Interviewer: Which surface of the target does the binder cover?

Designer: The target is a bacterial DUF2493 domain-containing protein. The binder lies across a helix, neighbouring strands and loops, where hydrophobic side chains sit among charged ones.

Interviewer: The target sequence is MIIFFNGGLFLKILVSGSRYYKNYRKILSFLTRMKQKHSEVIVVEGGARGADTLARKACEKLNIKCKEYNANWEKYGRAAGPIRNQQMLDDNDDIEIVAIFHEELNKSKGTKDMLKRARKANKEIVKFN

The starting 67-residue minibinder is MDRFALSDEEIEALLQDQEAFRRFLRALKAEAKRLGGEEGERLERRRFRYRRFWRRSIQRDADELDQ

Structure prediction before any mutation:
Amino acid sequence: MIIFFNGGLFLKILVSGSRYYKNYRKILSFLTRMKQKHSEVIVVEGGARGADTLARKACEKLNIKCKEYNANWEKYGRAAGPIRNQQMLDDNDDIEIVAIFHEELNKSKGTKDMLKRARKANKEIVKFN
Amino acid sequence: MDRFALSDEEIEALLQDQEAFRRFLRALKAEAKRLGGEEGERLERRRFRYRRFWRRSIQRDADELDQ
């Protein structure tokens, strides 16, 4: 016997991945599925090239609210990415899924940084090639 | 009666409606917080176990899209 509790839910998904990720169709398909299975979806992404930009474009096509967090490279230099990654998690403690899109995880420091932070925050992580 | 105890079969059945599954997980989290102590920690470990079923379900869907 399963006990259900009612209430409206947003599914908040953090999308991250390689700045060289090019498989738009996979990101679009994933977000389409999430929108089909959940009444409201919100995406958080980091404004970088690759996975982040493709996620934003997919959100525009699907009419999914997209919260973009750009790194301040001018102010923080090479620390800008990690600072932005942490900010996304700090501002959005209700993220339920971190979806990572890249072809070769071990070759992306930025993606590894996001993965490390998501694990520390006890987020569910789903990886796509 | 433990209203949050589910067999693996019941978990998979509930996952057919992922939004309902997420509501169930939120209720479990709230109860764990309300109880606290060892019982609360036991419910949190259960919540993490059930949440992994959800993650695997999402991954299966993604793998199907790759074919």

How should I read your answers?

Designer: All structures and binding effects here are computed predictions, and none is measured. Mutations are always in the binder, and the residues they contact are the target's. Each step is compared with the working design, the best so far.

Interviewer: We begin with Q to T at position 18 and E to Q at position 19. Q18 touches K37 and hydrogen-bonds to H38, while E19 hydrogen-bonds to S39. Does the binder bind more or less avidly?

Designer: Far less avidly, the prediction says. No reliable bound arrangement emerges. Those hydrogen bonds may anchor the binder's second helix, but either mutation could be responsible.

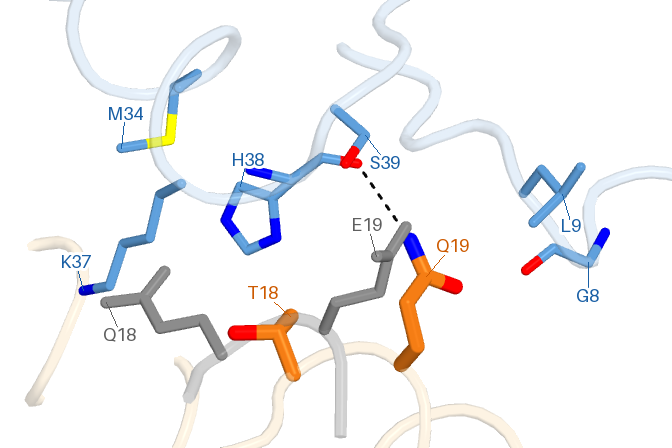
Q to T at position 18 and E to Q at position 19 near target K37, H38 and S39, with old side chains gray, new ones orange and target residues blue. Throughout, dashed lines are the polar contacts of just the one model drawn; the description keeps to bonds found in a majority of the models.

Interviewer: What happens with E to K at position 19 and R to M at position 22? E19 holds S39, while R22 bonds to H38 and the F10 backbone and forms a salt bridge with E96.

Designer: Predicted binding gets weaker. K19 merely rests against H38 and S39, and M22 grazes H38 and E96. Losing both sets of polar bonds is the likely cost.

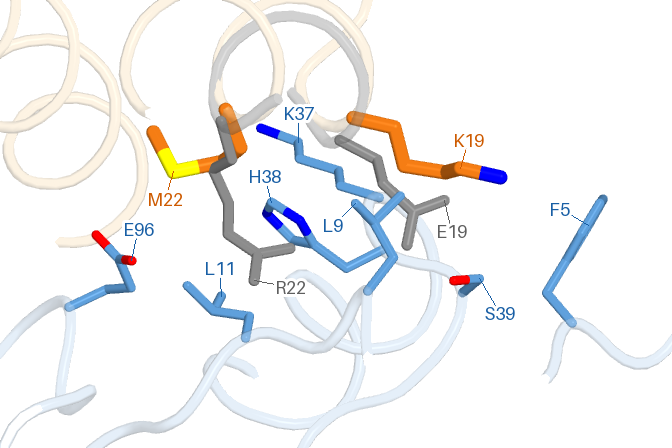
E to K at position 19 and R to M at position 22 near target H38, S39 and E96.

Interviewer: W54, in the third helix, lies against L11, E96 and I97. Does W to F at position 54 strengthen binding?

Designer: Yes, in the model, so it enters the working design. F54 contacts H38 and I97, and binder residues 55, 59 and 61 gain contacts. The smaller ring may let the helix settle better.

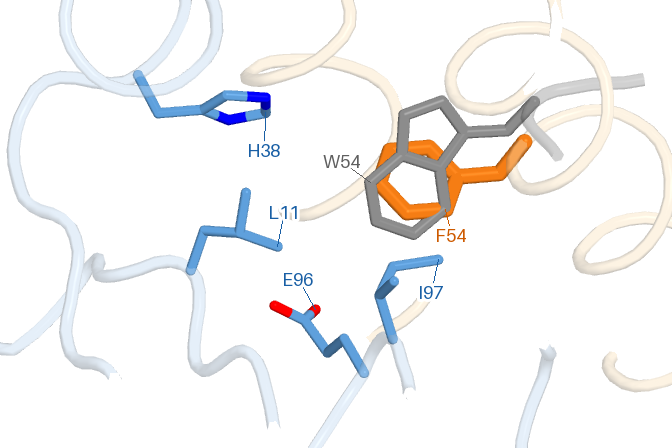
W to F at position 54 near target L11, H38, E96 and I97.

Interviewer: D61 forms salt bridges with R33 and K37. After D to N at position 61, is binding more or less avid?

Designer: Much less avid, by the prediction. N61 still touches both, but the salt bridges disappear. The two side chains are similar in size, so the negative charge probably matters.

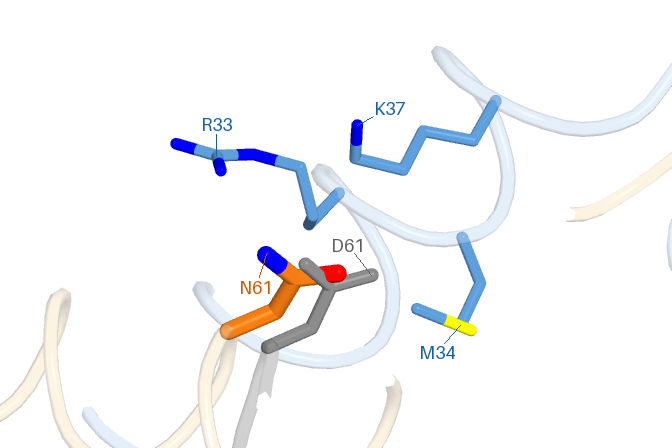
D to N at position 61 near target R33, M34 and K37.

Interviewer: What happens with R to S at position 22 and F to V at position 54? R22 bonds to F10, H38 and E96, and F54 touches H38 and I97.

Designer: Predicted binding falls sharply, and the model cannot place the binder confidently. Shortening both side chains probably removes too much of the interface.

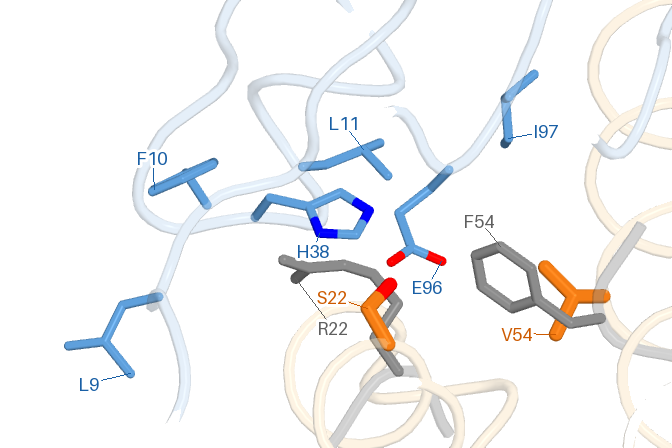
R to S at position 22 and F to V at position 54 near target F10, H38, E96 and I97.

Interviewer: F48 only brushes N122 and E124. Does F to Y at position 48 strengthen binding?

Designer: No, predicted binding stays about the same, and F48 remains. Tyrosine hydrogen-bonds to N122, perhaps merely replacing a bond to water.

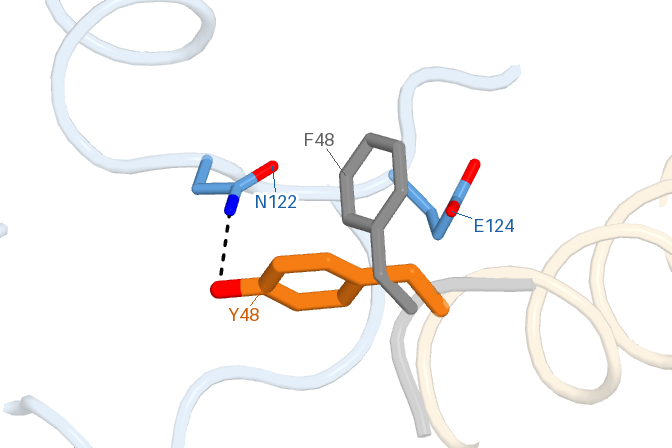
F to Y at position 48 near target N122 and E124.

Interviewer: Binder R26 bonds to the F10 backbone and pairs with E96. After R to I at position 26, is binding more or less avid?

Designer: Apparently neither in the model, so R26 stays. I26 touches G8, while binder R22 trades its E96 salt bridge for a bond to the G8 backbone. That rearrangement may partly compensate.

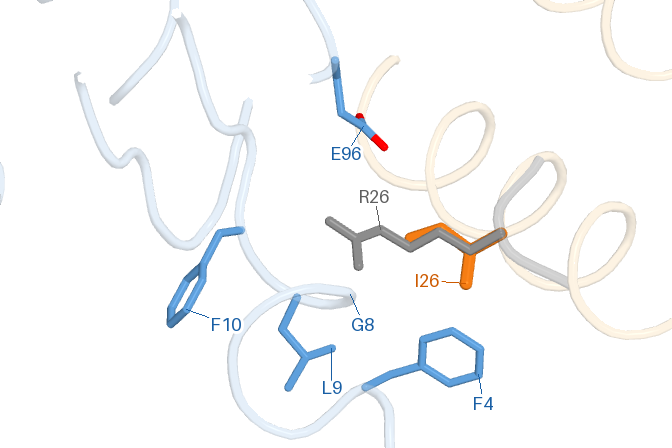
R to I at position 26 near target G8, F10 and E96.

Interviewer: What if we combine F to Y at position 48 with R to A at position 55? F48 skims N122 and E124, while R55 touches I125 and forms a salt bridge with E124.

Designer: Predicted binding improves, and both are kept. Y48 bonds to N122, and A55 sits against E124. Tyrosine alone made little difference, which points to the alanine or the combination. Binder R51 already pairs with E124, so a second arginine may be surplus.

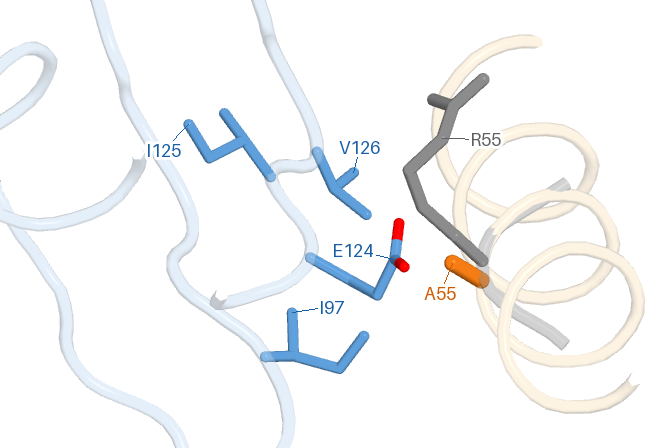
R to A at position 55 near target E124, I125 and V126.

Interviewer: E19 bonds to S39, and L65 covers S29 and F30. Does E to N at position 19 with L to A at position 65 strengthen binding?

Designer: No, computed binding gets much weaker. N19 keeps an S39 hydrogen bond but loses the one to its backbone, and A65 only grazes R33. Both shorter side chains may lack reach.

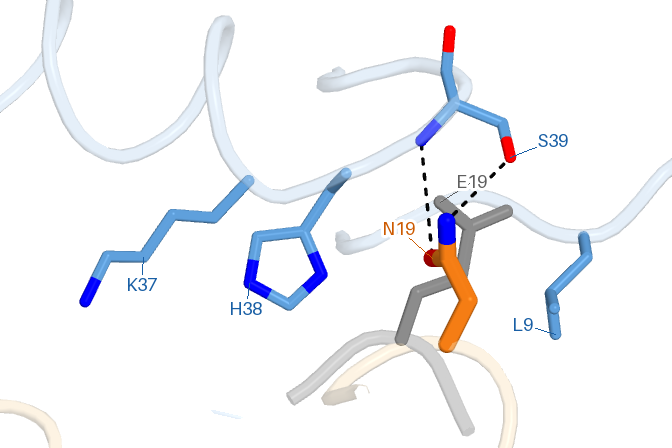
E to N at position 19 near target L9, H38 and S39.

Interviewer: L14 has no lasting contact, while R22 bonds to L9, F10, H38 and E96. After L to I at position 14 and R to H at position 22, is binding more or less avid?

Designer: Far less avid, the model suggests, with no dependable docking. Histidine is shorter and mostly uncharged, so I suspect it, though it isn't isolated.

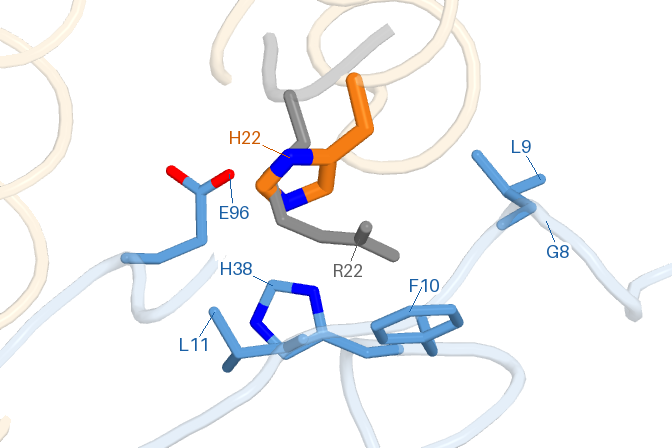
R to H at position 22 near target L9, F10, H38 and E96.

Interviewer: L28, in the second helix, has no steady target contact. What happens with L to V at position 28?

Designer: Predicted binding improves, and we keep it. V28 makes no steady contact either, so the contacts don't explain the gain.

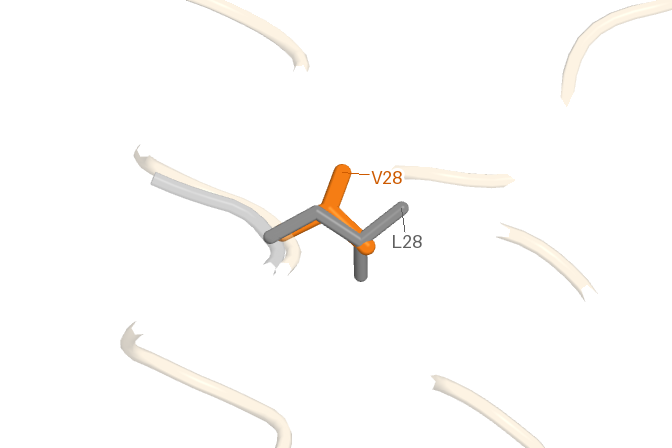
L to V at position 28, with no target residue close enough to draw.

Interviewer: E64 forms a salt bridge with R33. Does E to Q at position 64 strengthen binding?

Designer: No, modelled binding stays about the same, and E64 remains. Q64 hardly reaches R33, so this bridge seems dispensable.

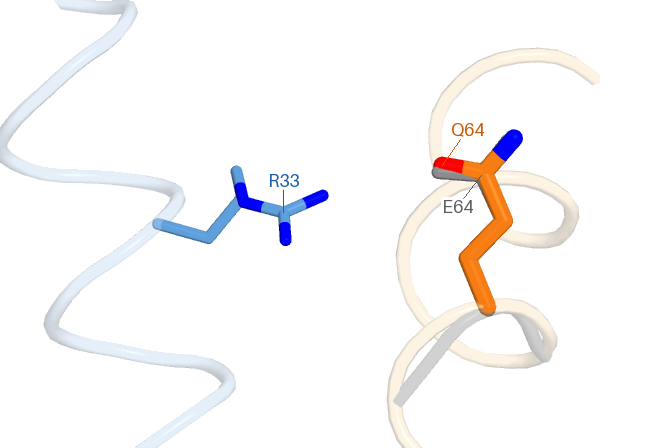
E to Q at position 64 near target R33.

Interviewer: A5 makes no lasting contact, and A62 rests on F128. After A to L at position 5 and A to G at position 62, is binding more or less avid?

Designer: Less avid, by the prediction. L5 stays clear of the target, and G62 just brushes K26, F30 and F128. Lost packing could contribute, but the mutations aren't separated.

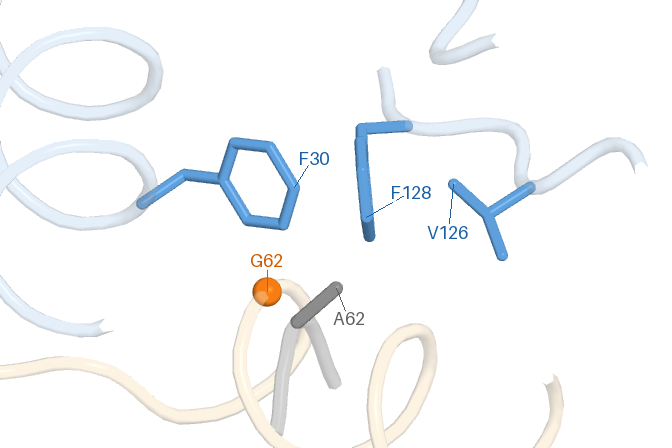
A to G at position 62 near target F30, V126 and F128.

Interviewer: What happens with Q to R at position 16 and Q to P at position 18? Q16 has no steady contact, and Q18 hydrogen-bonds to H38.

Designer: Predicted binding gets far weaker. R16 gains no contact, and P18 touches K37 without the H38 bond. Proline might also disturb the helix.

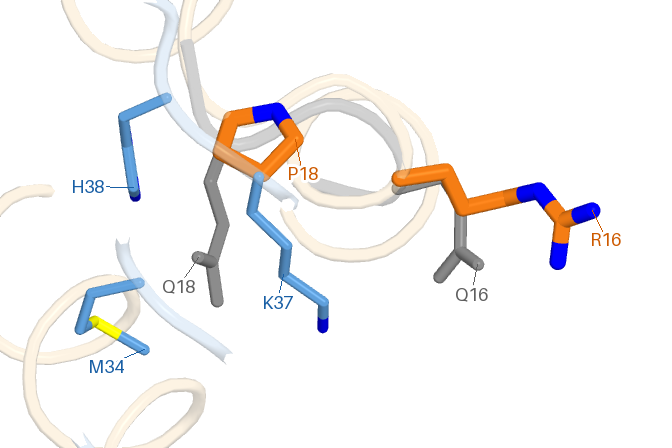
Q to R at position 16 and Q to P at position 18 near target K37 and H38.

Interviewer: A62 rests on F128, and D66 forms a salt bridge with target K26. Does A to G at position 62 with D to A at position 66 strengthen binding?

Designer: Yes, it is predicted to, and both join the working design. The G62 backbone bonds to K26, and A66 skims S29. Removing the aspartate may free K26 for that bond, which could explain why glycine fares differently here.

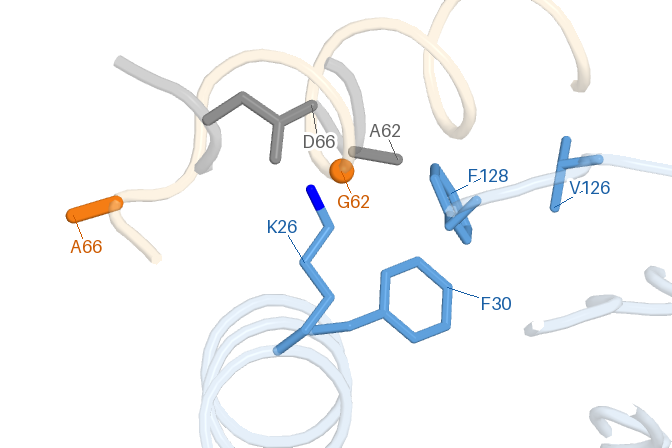
A to G at position 62 and D to A at position 66 near target K26, F30 and F128.

Interviewer: Q18 bonds to H38, and R23 leans on L9. After Q to P at position 18 and R to A at position 23, is binding more or less avid?

Designer: Less avid, the model says. A23 loses contact, P18 only packs against H38, and binder R22 also loses its H38 bond. Weaker anchoring there is a plausible cause.

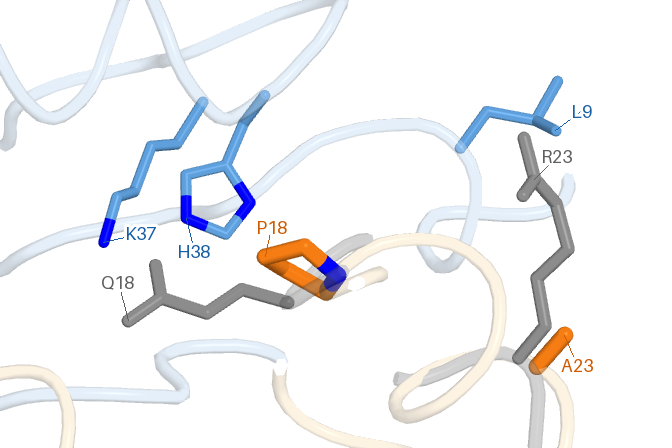
Q to P at position 18 and R to A at position 23 near target L9 and H38.

Interviewer: What happens with F to A at position 53 and L to A at position 65? F53 has no steady contact, while L65 covers S29, F30 and R33.

Designer: Nothing really; predicted binding is roughly unchanged, and neither is kept. A53 stays clear. A65 touches S29 and gains a backbone bond to K26, perhaps offsetting lost packing.

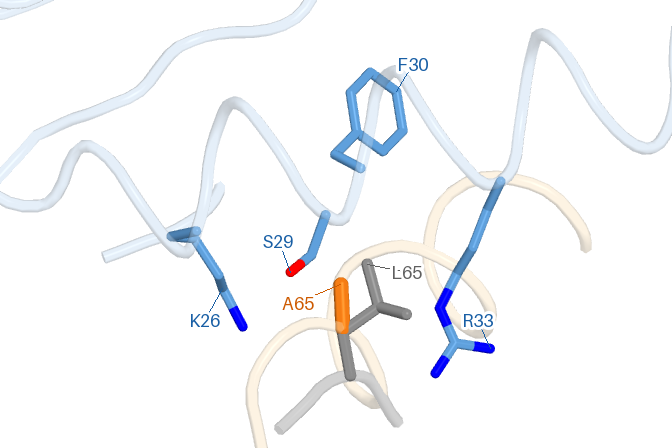
L to A at position 65 near target K26, S29, F30 and R33.

Interviewer: Does L to A at position 65 alone, replacing the leucine on S29, F30 and R33, strengthen binding?

Designer: No, computed binding gets weaker. A65 retains S29 and F30 but loses R33, with no K26 bond. The lost packing apparently goes uncompensated.

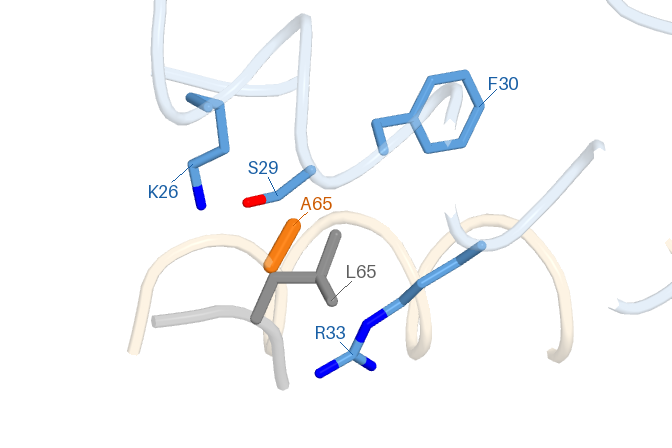
L to A at position 65 near target S29, F30 and R33.

Interviewer: Now pair R to A at position 23, which touches L9, with L to A at position 65, on that same patch. More or less avid?

Designer: Neither, by the prediction, so both are left out. A23 loses L9, while A65 touches S29 and F30 and bonds to K26 through its backbone. That bond may again compensate, though why it depends on distant mutations is unclear.

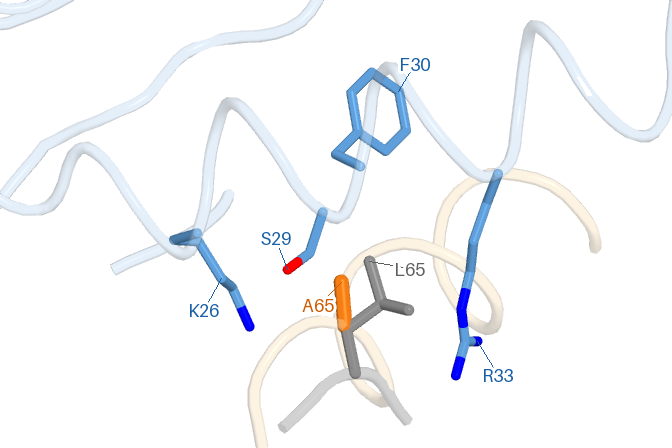
L to A at position 65 beside target K26, S29 and F30.

Interviewer: Which design is best overall?

Designer: The one carrying V28, Y48, F54, A55, G62 and A66. It is predicted to bind far better than the start, with a confidently modelled interface. Its sequence is MDRFALSDEEIEALLQDQEAFRRFLRAVKAEAKRLGGEEGERLERRRYRYRRFFARSIQRDGDELAQ

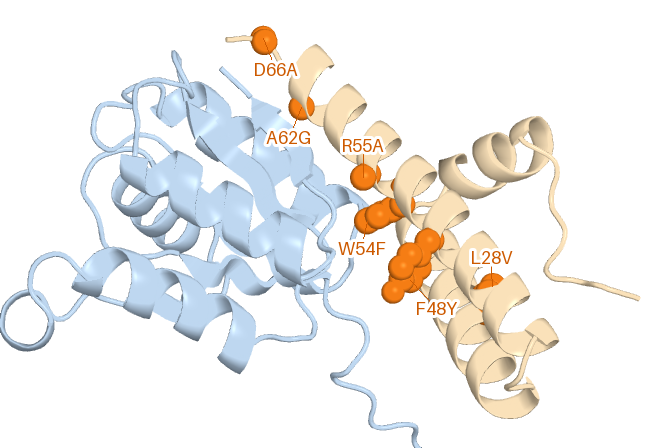
The final complex, with the target pale blue, the binder pale orange and side chains that differ from the start as orange spheres.

Interviewer: So what does this target want from a binder?

Designer: The predictions favor binder Q18, E19 and R22 as a polar anchor on target H38, S39, E96 and the F10 backbone. Every step altering them fares worse, though always with two mutations. Position 61 needs a negative charge facing target R33 and K37.

In the middle, phenylalanine is favored over tryptophan at position 54. Binder I58, never varied, covers target F30, M34, I97 and V126, and leucine is the safer choice at position 65. Small residues suit position 55 alongside Y48, and positions 62 and 66 together.

The predictions argue against neutralizing D61, shortening the anchor residues or placing proline at position 18. They don't reward every salt bridge, since those from binder positions 26, 55, 64 and 66 appear expendable.